How does a small helical protein grip a surface of strands and loops, where nonpolar side chains lie among histidines, charged groups and exposed backbone? That is the problem posed by this target, a cupin type-2 domain-containing protein. The 71-residue minibinder meets it with its second and third helices and a C-terminal loop. Every structure and binding effect here is computed, not measured.

Target: MDTTFFKLFADIPVKEIAPGYFSKLVHTANNTLNFIDVTAGSTVPHHQHVHEQLSFVLEGVFELTIDGNAQVLDKGMYAVIPSNVWHSGRAVTACKLIDVFSPVREDYQKL

Starting binder: MSIREEIEKFLKENPQFYKEIEKIVKALDSLYRFYEKRYGISPEESEKQLEEFLRKILNFTKKHGKPPLFI

Each trial mutates the incumbent, the best design so far, and is compared with it. Residues belong to the binder unless assigned to the target.

## Trial 1: Ala27

Given serine in place of Ala27, binding is expected to be essentially unaltered. This second-helix position still touches target Pro45 and adds a hydrogen bond to the backbone of target His46, perhaps only repaying the cost of taking a hydroxyl out of water. Alanine stays.

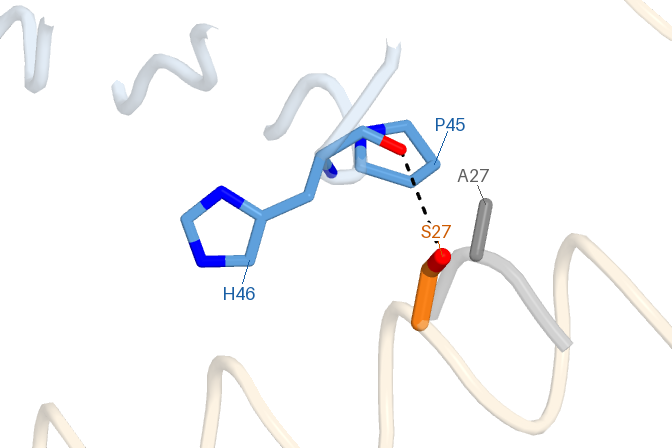
Serine (orange) in place of Ala27 (gray), with target Pro45 and His46 (blue). Here and below, any dashes link polar atoms that lie close in one sampled model; the text goes by what most predictions agree on, which may be fewer bonds.

## Trial 2: Ala27

Consider glycine in place of Ala27, which greatly improves predicted binding. Contact with target Pro45 gives way to a backbone-to-backbone hydrogen bond with target His46. Leu31, Phe34 and Tyr35 gain contacts, though His64 loses its bond to target Glu16. Removing the side chain probably lets the helix settle closer than alanine or serine allows. Gly27 is carried forward.

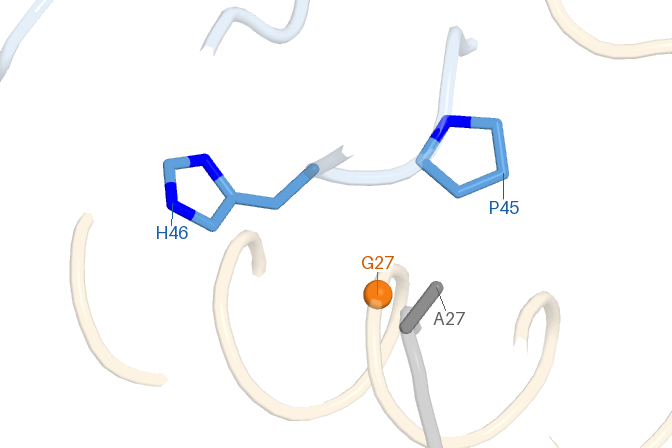
Glycine in place of Ala27, with target Pro45 and His46.

## Trial 3: Arg38

Provided glutamate is in place of Arg38, the binder's modelled hold loosens. On the second helix, arginine forms a salt bridge with target Glu63 and leans on target Ala70. Glutamate finds no lasting partner, plausibly because like charges repel. Arginine stays.

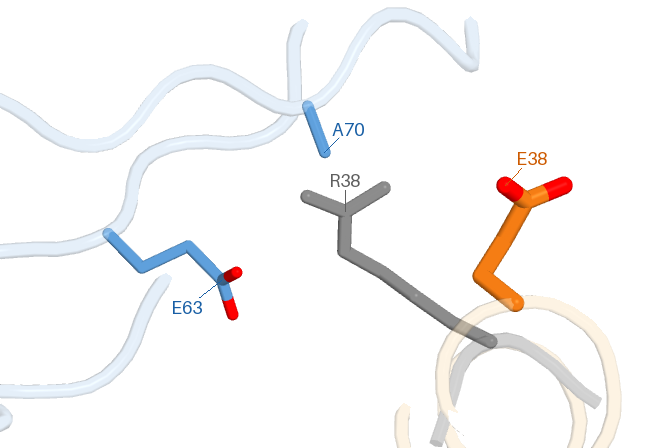
Glutamate in place of Arg38, with target Glu63 and Ala70.

## Trial 4: Ile71

With leucine in place of Ile71, the binder is predicted to hold about as firmly. The terminal residue trades target Ile17 for Ile36, while its backbone still bonds to target His47 and His87. The isomers seem interchangeable, and the incumbent stands.

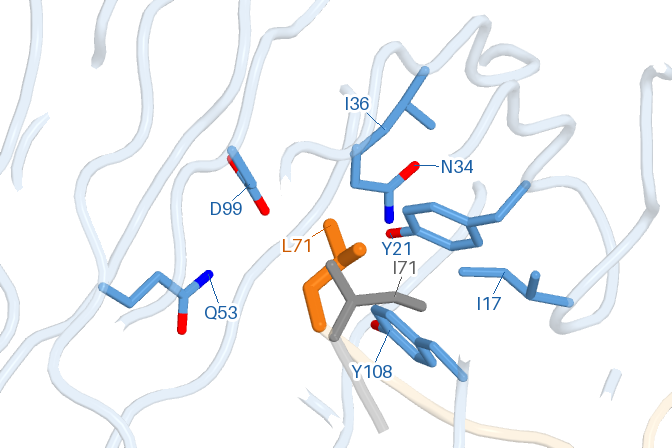
Leucine in place of Ile71, with target Ile17, Tyr21 and Ile36.

## Trial 5: Ile71

The variant with tryptophan in place of Ile71 is predicted to be less able to bind. The large ring reaches target Phe62, Leu97 and Asp99, but the backbone bond to target His87 disappears and neighbouring Phe70 changes partners. Its bulk may displace the tail, so more contact need not mean a better fit. Isoleucine stays.

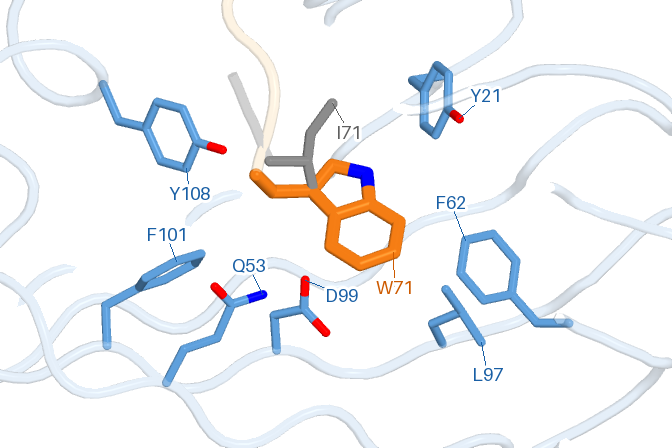
Tryptophan in place of Ile71, with target Phe62, Leu97 and Asp99.

## Trial 6: Leu31 and Ile57

As a result of arginine in place of Leu31 and glutamate in place of Ile57, computed affinity decreases. Position 31 leaves target Thr43 for a salt bridge with target Glu63 and hydrogen bonds to target Thr65 and Ser88. On the third helix, Glu57 inherits isoleucine's contact with nonpolar target Pro19. Burying that charge may outweigh the new bonds, but the effects cannot be separated. Neither mutation is kept.

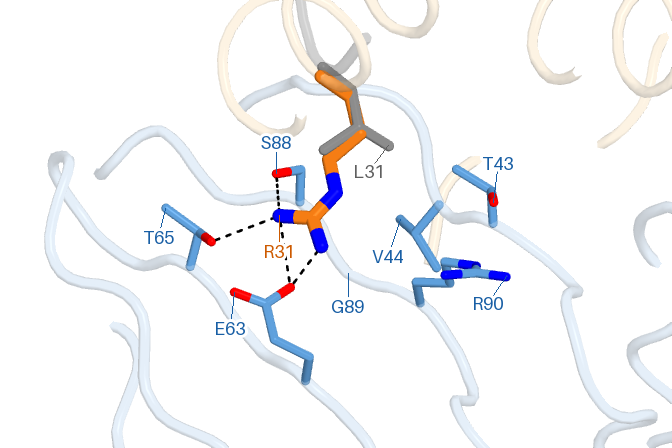
Arginine in place of Leu31, with target Glu63, Thr65 and Ser88.

## Trial 7: Gly27 and Tyr35

Given valine in place of Gly27 and arginine in place of Tyr35, expected binding is sharply diminished. The variant cannot be placed reliably on the target, so its contacts are unknown. Valine might obstruct the close approach to target His46, while arginine might repel target Arg90, which tyrosine touches. Both are dropped.

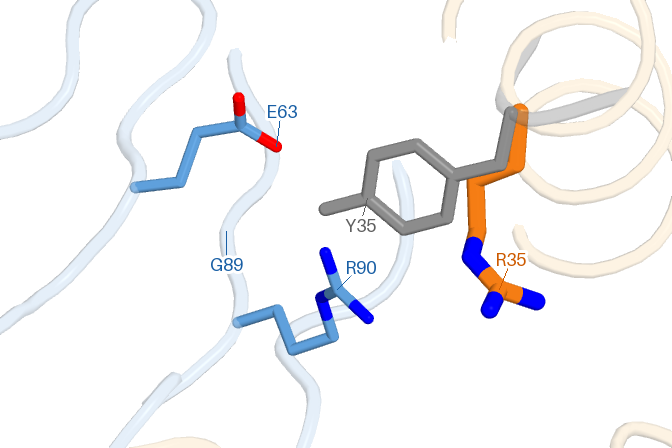
Arginine in place of Tyr35, overlaid on the incumbent's pose, with target Glu63 and Arg90.

## Trial 8: Ile71

Consider proline in place of Ile71, which improves modelled binding. Proline gives up target Val44 but still touches target Ile17 and Tyr21 and bonds through its backbone to target His47 and His87. Nearby, Leu69 gains a backbone bond to target Tyr108, and Lys66 meets target Leu111. The ring may fix the tail in a suitable shape. Pro71 joins the incumbent.

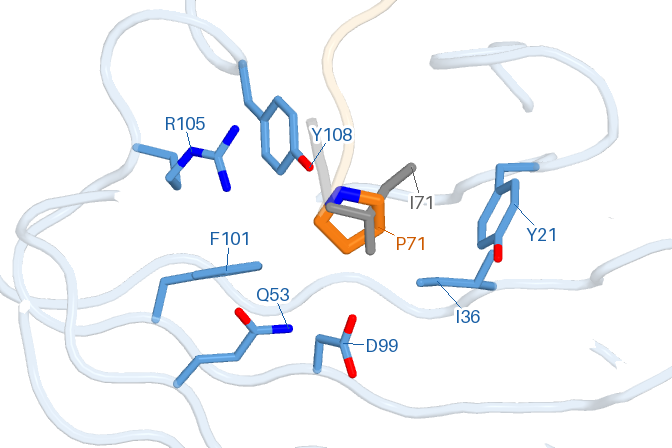
Proline in place of Ile71, with target Tyr21 and Tyr108.

## Trial 9: Phe70

Provided tyrosine is in place of Phe70, the predicted grip stays about the same. This loop residue still lies against target Ala18, Val44 and Pro45, but leaves target Pro19. Pro71 gains a backbone bond to target His49. The hydroxyl seems tolerated without net benefit, and phenylalanine stays.

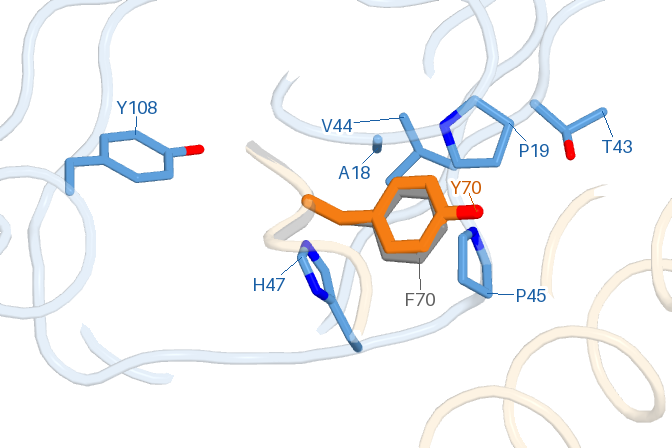
Tyrosine in place of Phe70, with target Ala18, Pro19, Val44 and Pro45.

## Trial 10: Phe34

With glutamate in place of Phe34, the modelled binder holds roughly as firmly. The second helix exchanges ring contacts with target Thr65 and Ala70 for a hydrogen bond to target His46, while Arg38 bonds to target Thr65. Polar gains may offset lost packing. The incumbent stands.

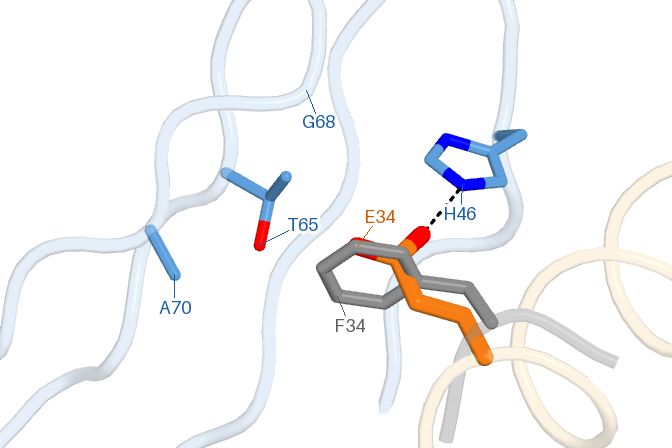
Glutamate in place of Phe34, with target His46, Thr65 and Ala70.

## Trial 11: Phe53 and Lys66

The variant with leucine in place of Phe53 and arginine in place of Lys66 is predicted to bind better. On the third helix, leucine preserves the contact with target Thr43. In the loop, arginine still touches target Leu111 and adds hydrogen bonds to the backbone of target Glu16 and Ile17. Its broad guanidinium group suits such bridging, though neither mutation is tested alone. Both are carried forward.

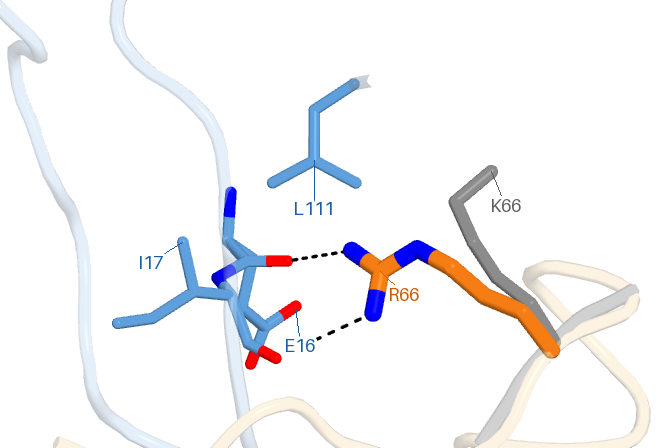
Arginine in place of Lys66, with target Glu16, Ile17 and Leu111.

## Trial 12: Phe34

With leucine in place of Phe34, the resulting computed affinity is little changed. Leucine only grazes target Thr65 and no longer reaches target Ala70. Arg38 may compensate, pairing with target Glu63 and hydrogen bonding to target Thr65. Phenylalanine stays.

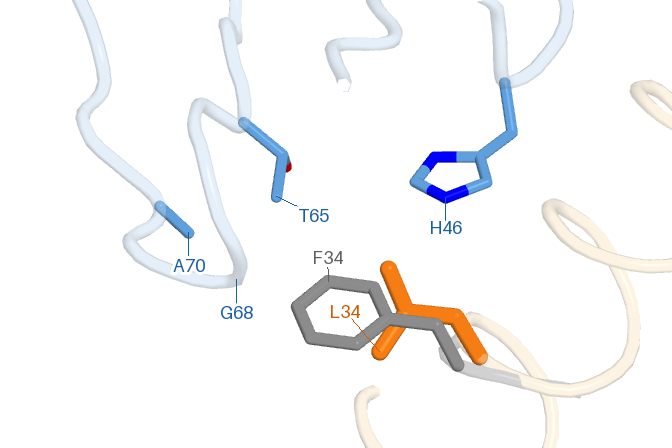
Leucine in place of Phe34, with target Thr65 and Ala70.

## Trial 13: Phe70

Given isoleucine in place of Phe70, binding is expected to diminish. Isoleucine keeps target Pro45 and gains target His47, but loses target Ala18, Pro19 and Val44. Backbone bonds from Leu69 to target Tyr108 and from Pro71 to target His87 also vanish, suggesting that branching near the backbone distorts the loop. The mutation is dropped.

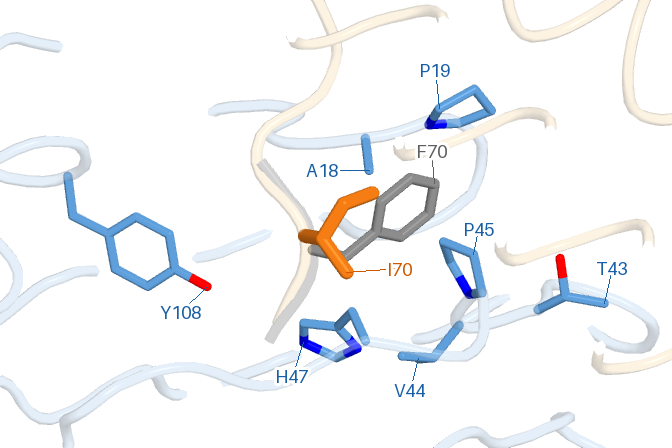
Isoleucine in place of Phe70, with target Val44, Pro45 and His47.

## Trial 14: Ile24

Consider lysine in place of Ile24, which greatly worsens predicted binding. Either residue merely brushes target Pro45, and Ile57's lost contact with target Pro19 hardly explains so large an effect. A charge here on the second helix may disturb the binder's own packing. Isoleucine stays.

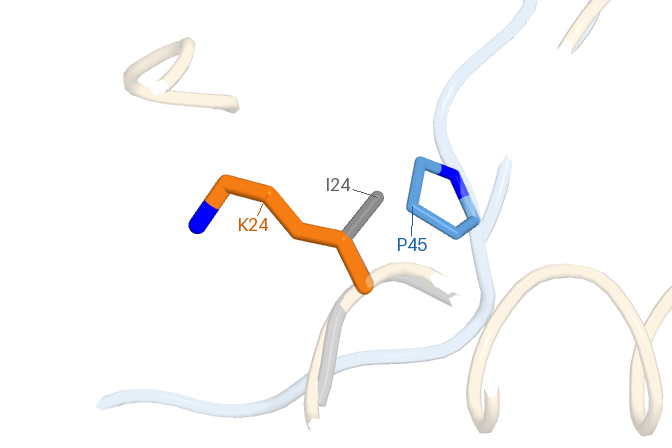
Lysine in place of Ile24, with target Pro45.

## Trial 15: Tyr39 and Leu69

Provided glutamate is in place of Tyr39 and proline in place of Leu69, the modelled hold loosens. Tyrosine's hydrogen bond to target Glu63 becomes an encounter between like charges, although Glu39 pairs with target Arg90. Proline, lacking an amide hydrogen, loses the loop's backbone bond to target Ile17. Either change could be responsible, and neither is kept.

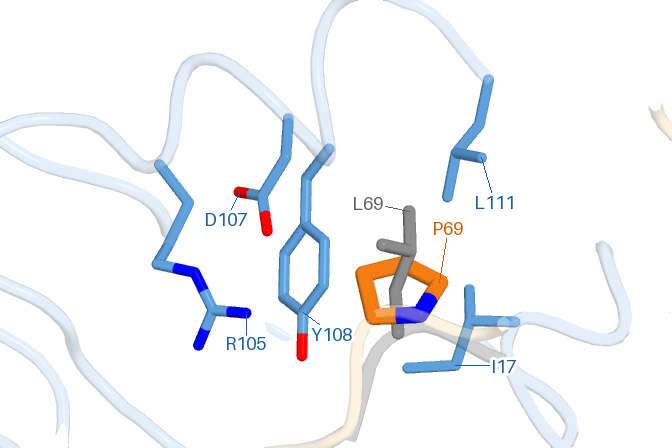
Proline in place of Leu69, with target Ile17, Tyr108 and Leu111.

## Trial 16: Phe70

With leucine in place of Phe70, the binder is expected to hold about as firmly. Leucine loses target Ala18 and Pro19 and a backbone bond to target Tyr108. Unlike isoleucine, it retains target Val44 and spares its neighbours' backbone bonds, perhaps because it branches farther out. The incumbent stands.

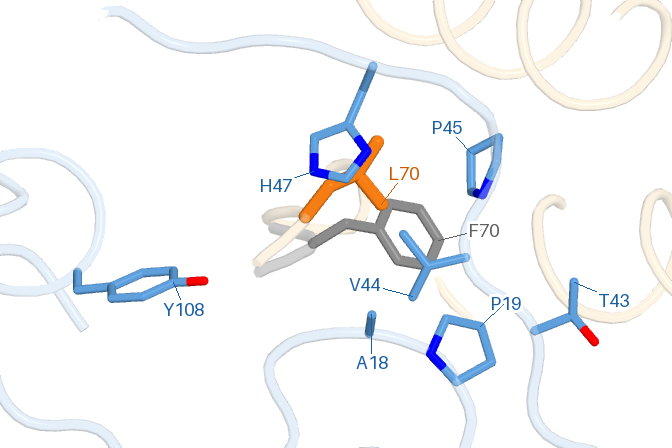
Leucine in place of Phe70, with target Val44, Pro45 and His47.

## Trial 17: Tyr39

The variant with phenylalanine in place of Tyr39 is predicted to bind about equally well. Removing the hydroxyl ends this second-helix residue's hydrogen bond to target Glu63, leaving a glancing contact. That bond apparently contributes little. Tyrosine stays.

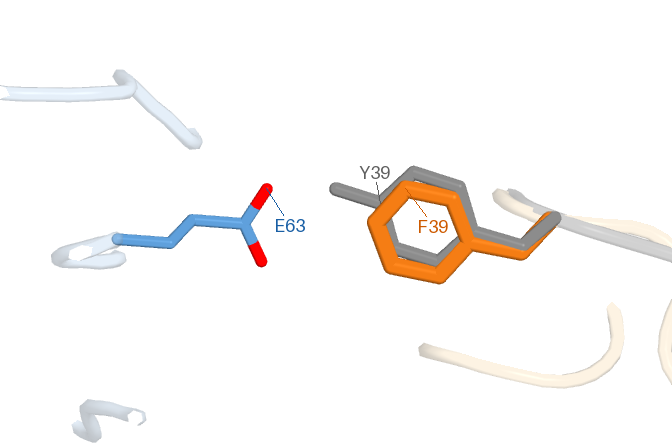
Phenylalanine in place of Tyr39, with target Glu63.

## Trial 18: Arg38 and Phe70

As a result of tryptophan in place of Arg38 and glycine in place of Phe70, computed affinity falls steeply. Tryptophan still touches target Ala70 but lacks arginine's charge. Glycine keeps the backbone bonds to target Arg105 and Tyr108 while surrendering all the ring's packing, and Arg66 loses its bond to target Ile17. An emptier, floppier loop is a plausible cause, though tryptophan may contribute. Both are dropped.

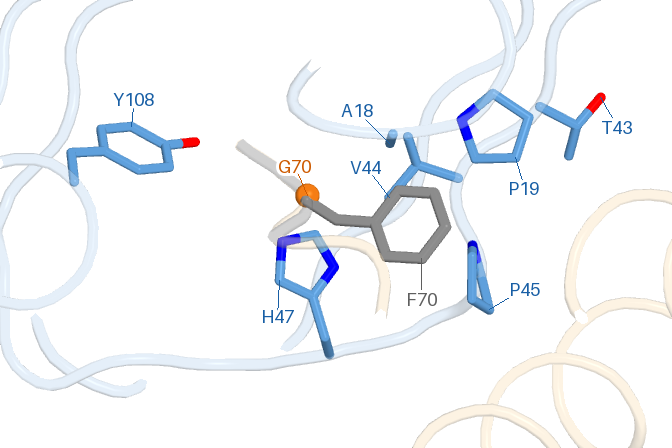
Glycine in place of Phe70, with target Ala18, Pro19, Val44 and Pro45.

## What this target wants

The best design is that of trial 11, carrying Gly27, Leu53, Arg66 and Pro71. Its interface is confidently modelled, and its predicted binding is far better than the starting binder's.

Final binder: MSIREEIEKFLKENPQFYKEIEKIVKGLDSLYRFYEKRYGISPEESEKQLEELLRKILNFTKKHGRPPLFP

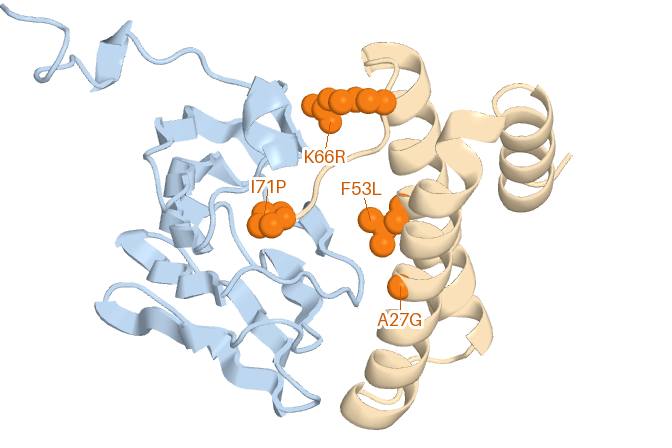
The final complex, with the target pale blue, the binder pale orange and side chains that differ from the start as orange spheres.

Along the helices, the predictions favor glycine at 27, against the backbone of target His46, isoleucine over lysine at 24, and arginine over glutamate at 38. Position 34 is permissive, and position 39 can spare its hydroxyl. Ile57 and the untested Phe60 give target Pro19 nonpolar cover.

In the loop, they favor proline at 71 and an aromatic ring or leucine at 70, with backbone bonds to target Ile17, His47 and His87 intact. Arg66 is favored together with Leu53. They argue against tryptophan at 71 and isoleucine at 70. Paired mutations cast less certain suspicion on valine at 27, arginine at 35, glutamate at 39 or 57, proline at 69 and glycine at 70.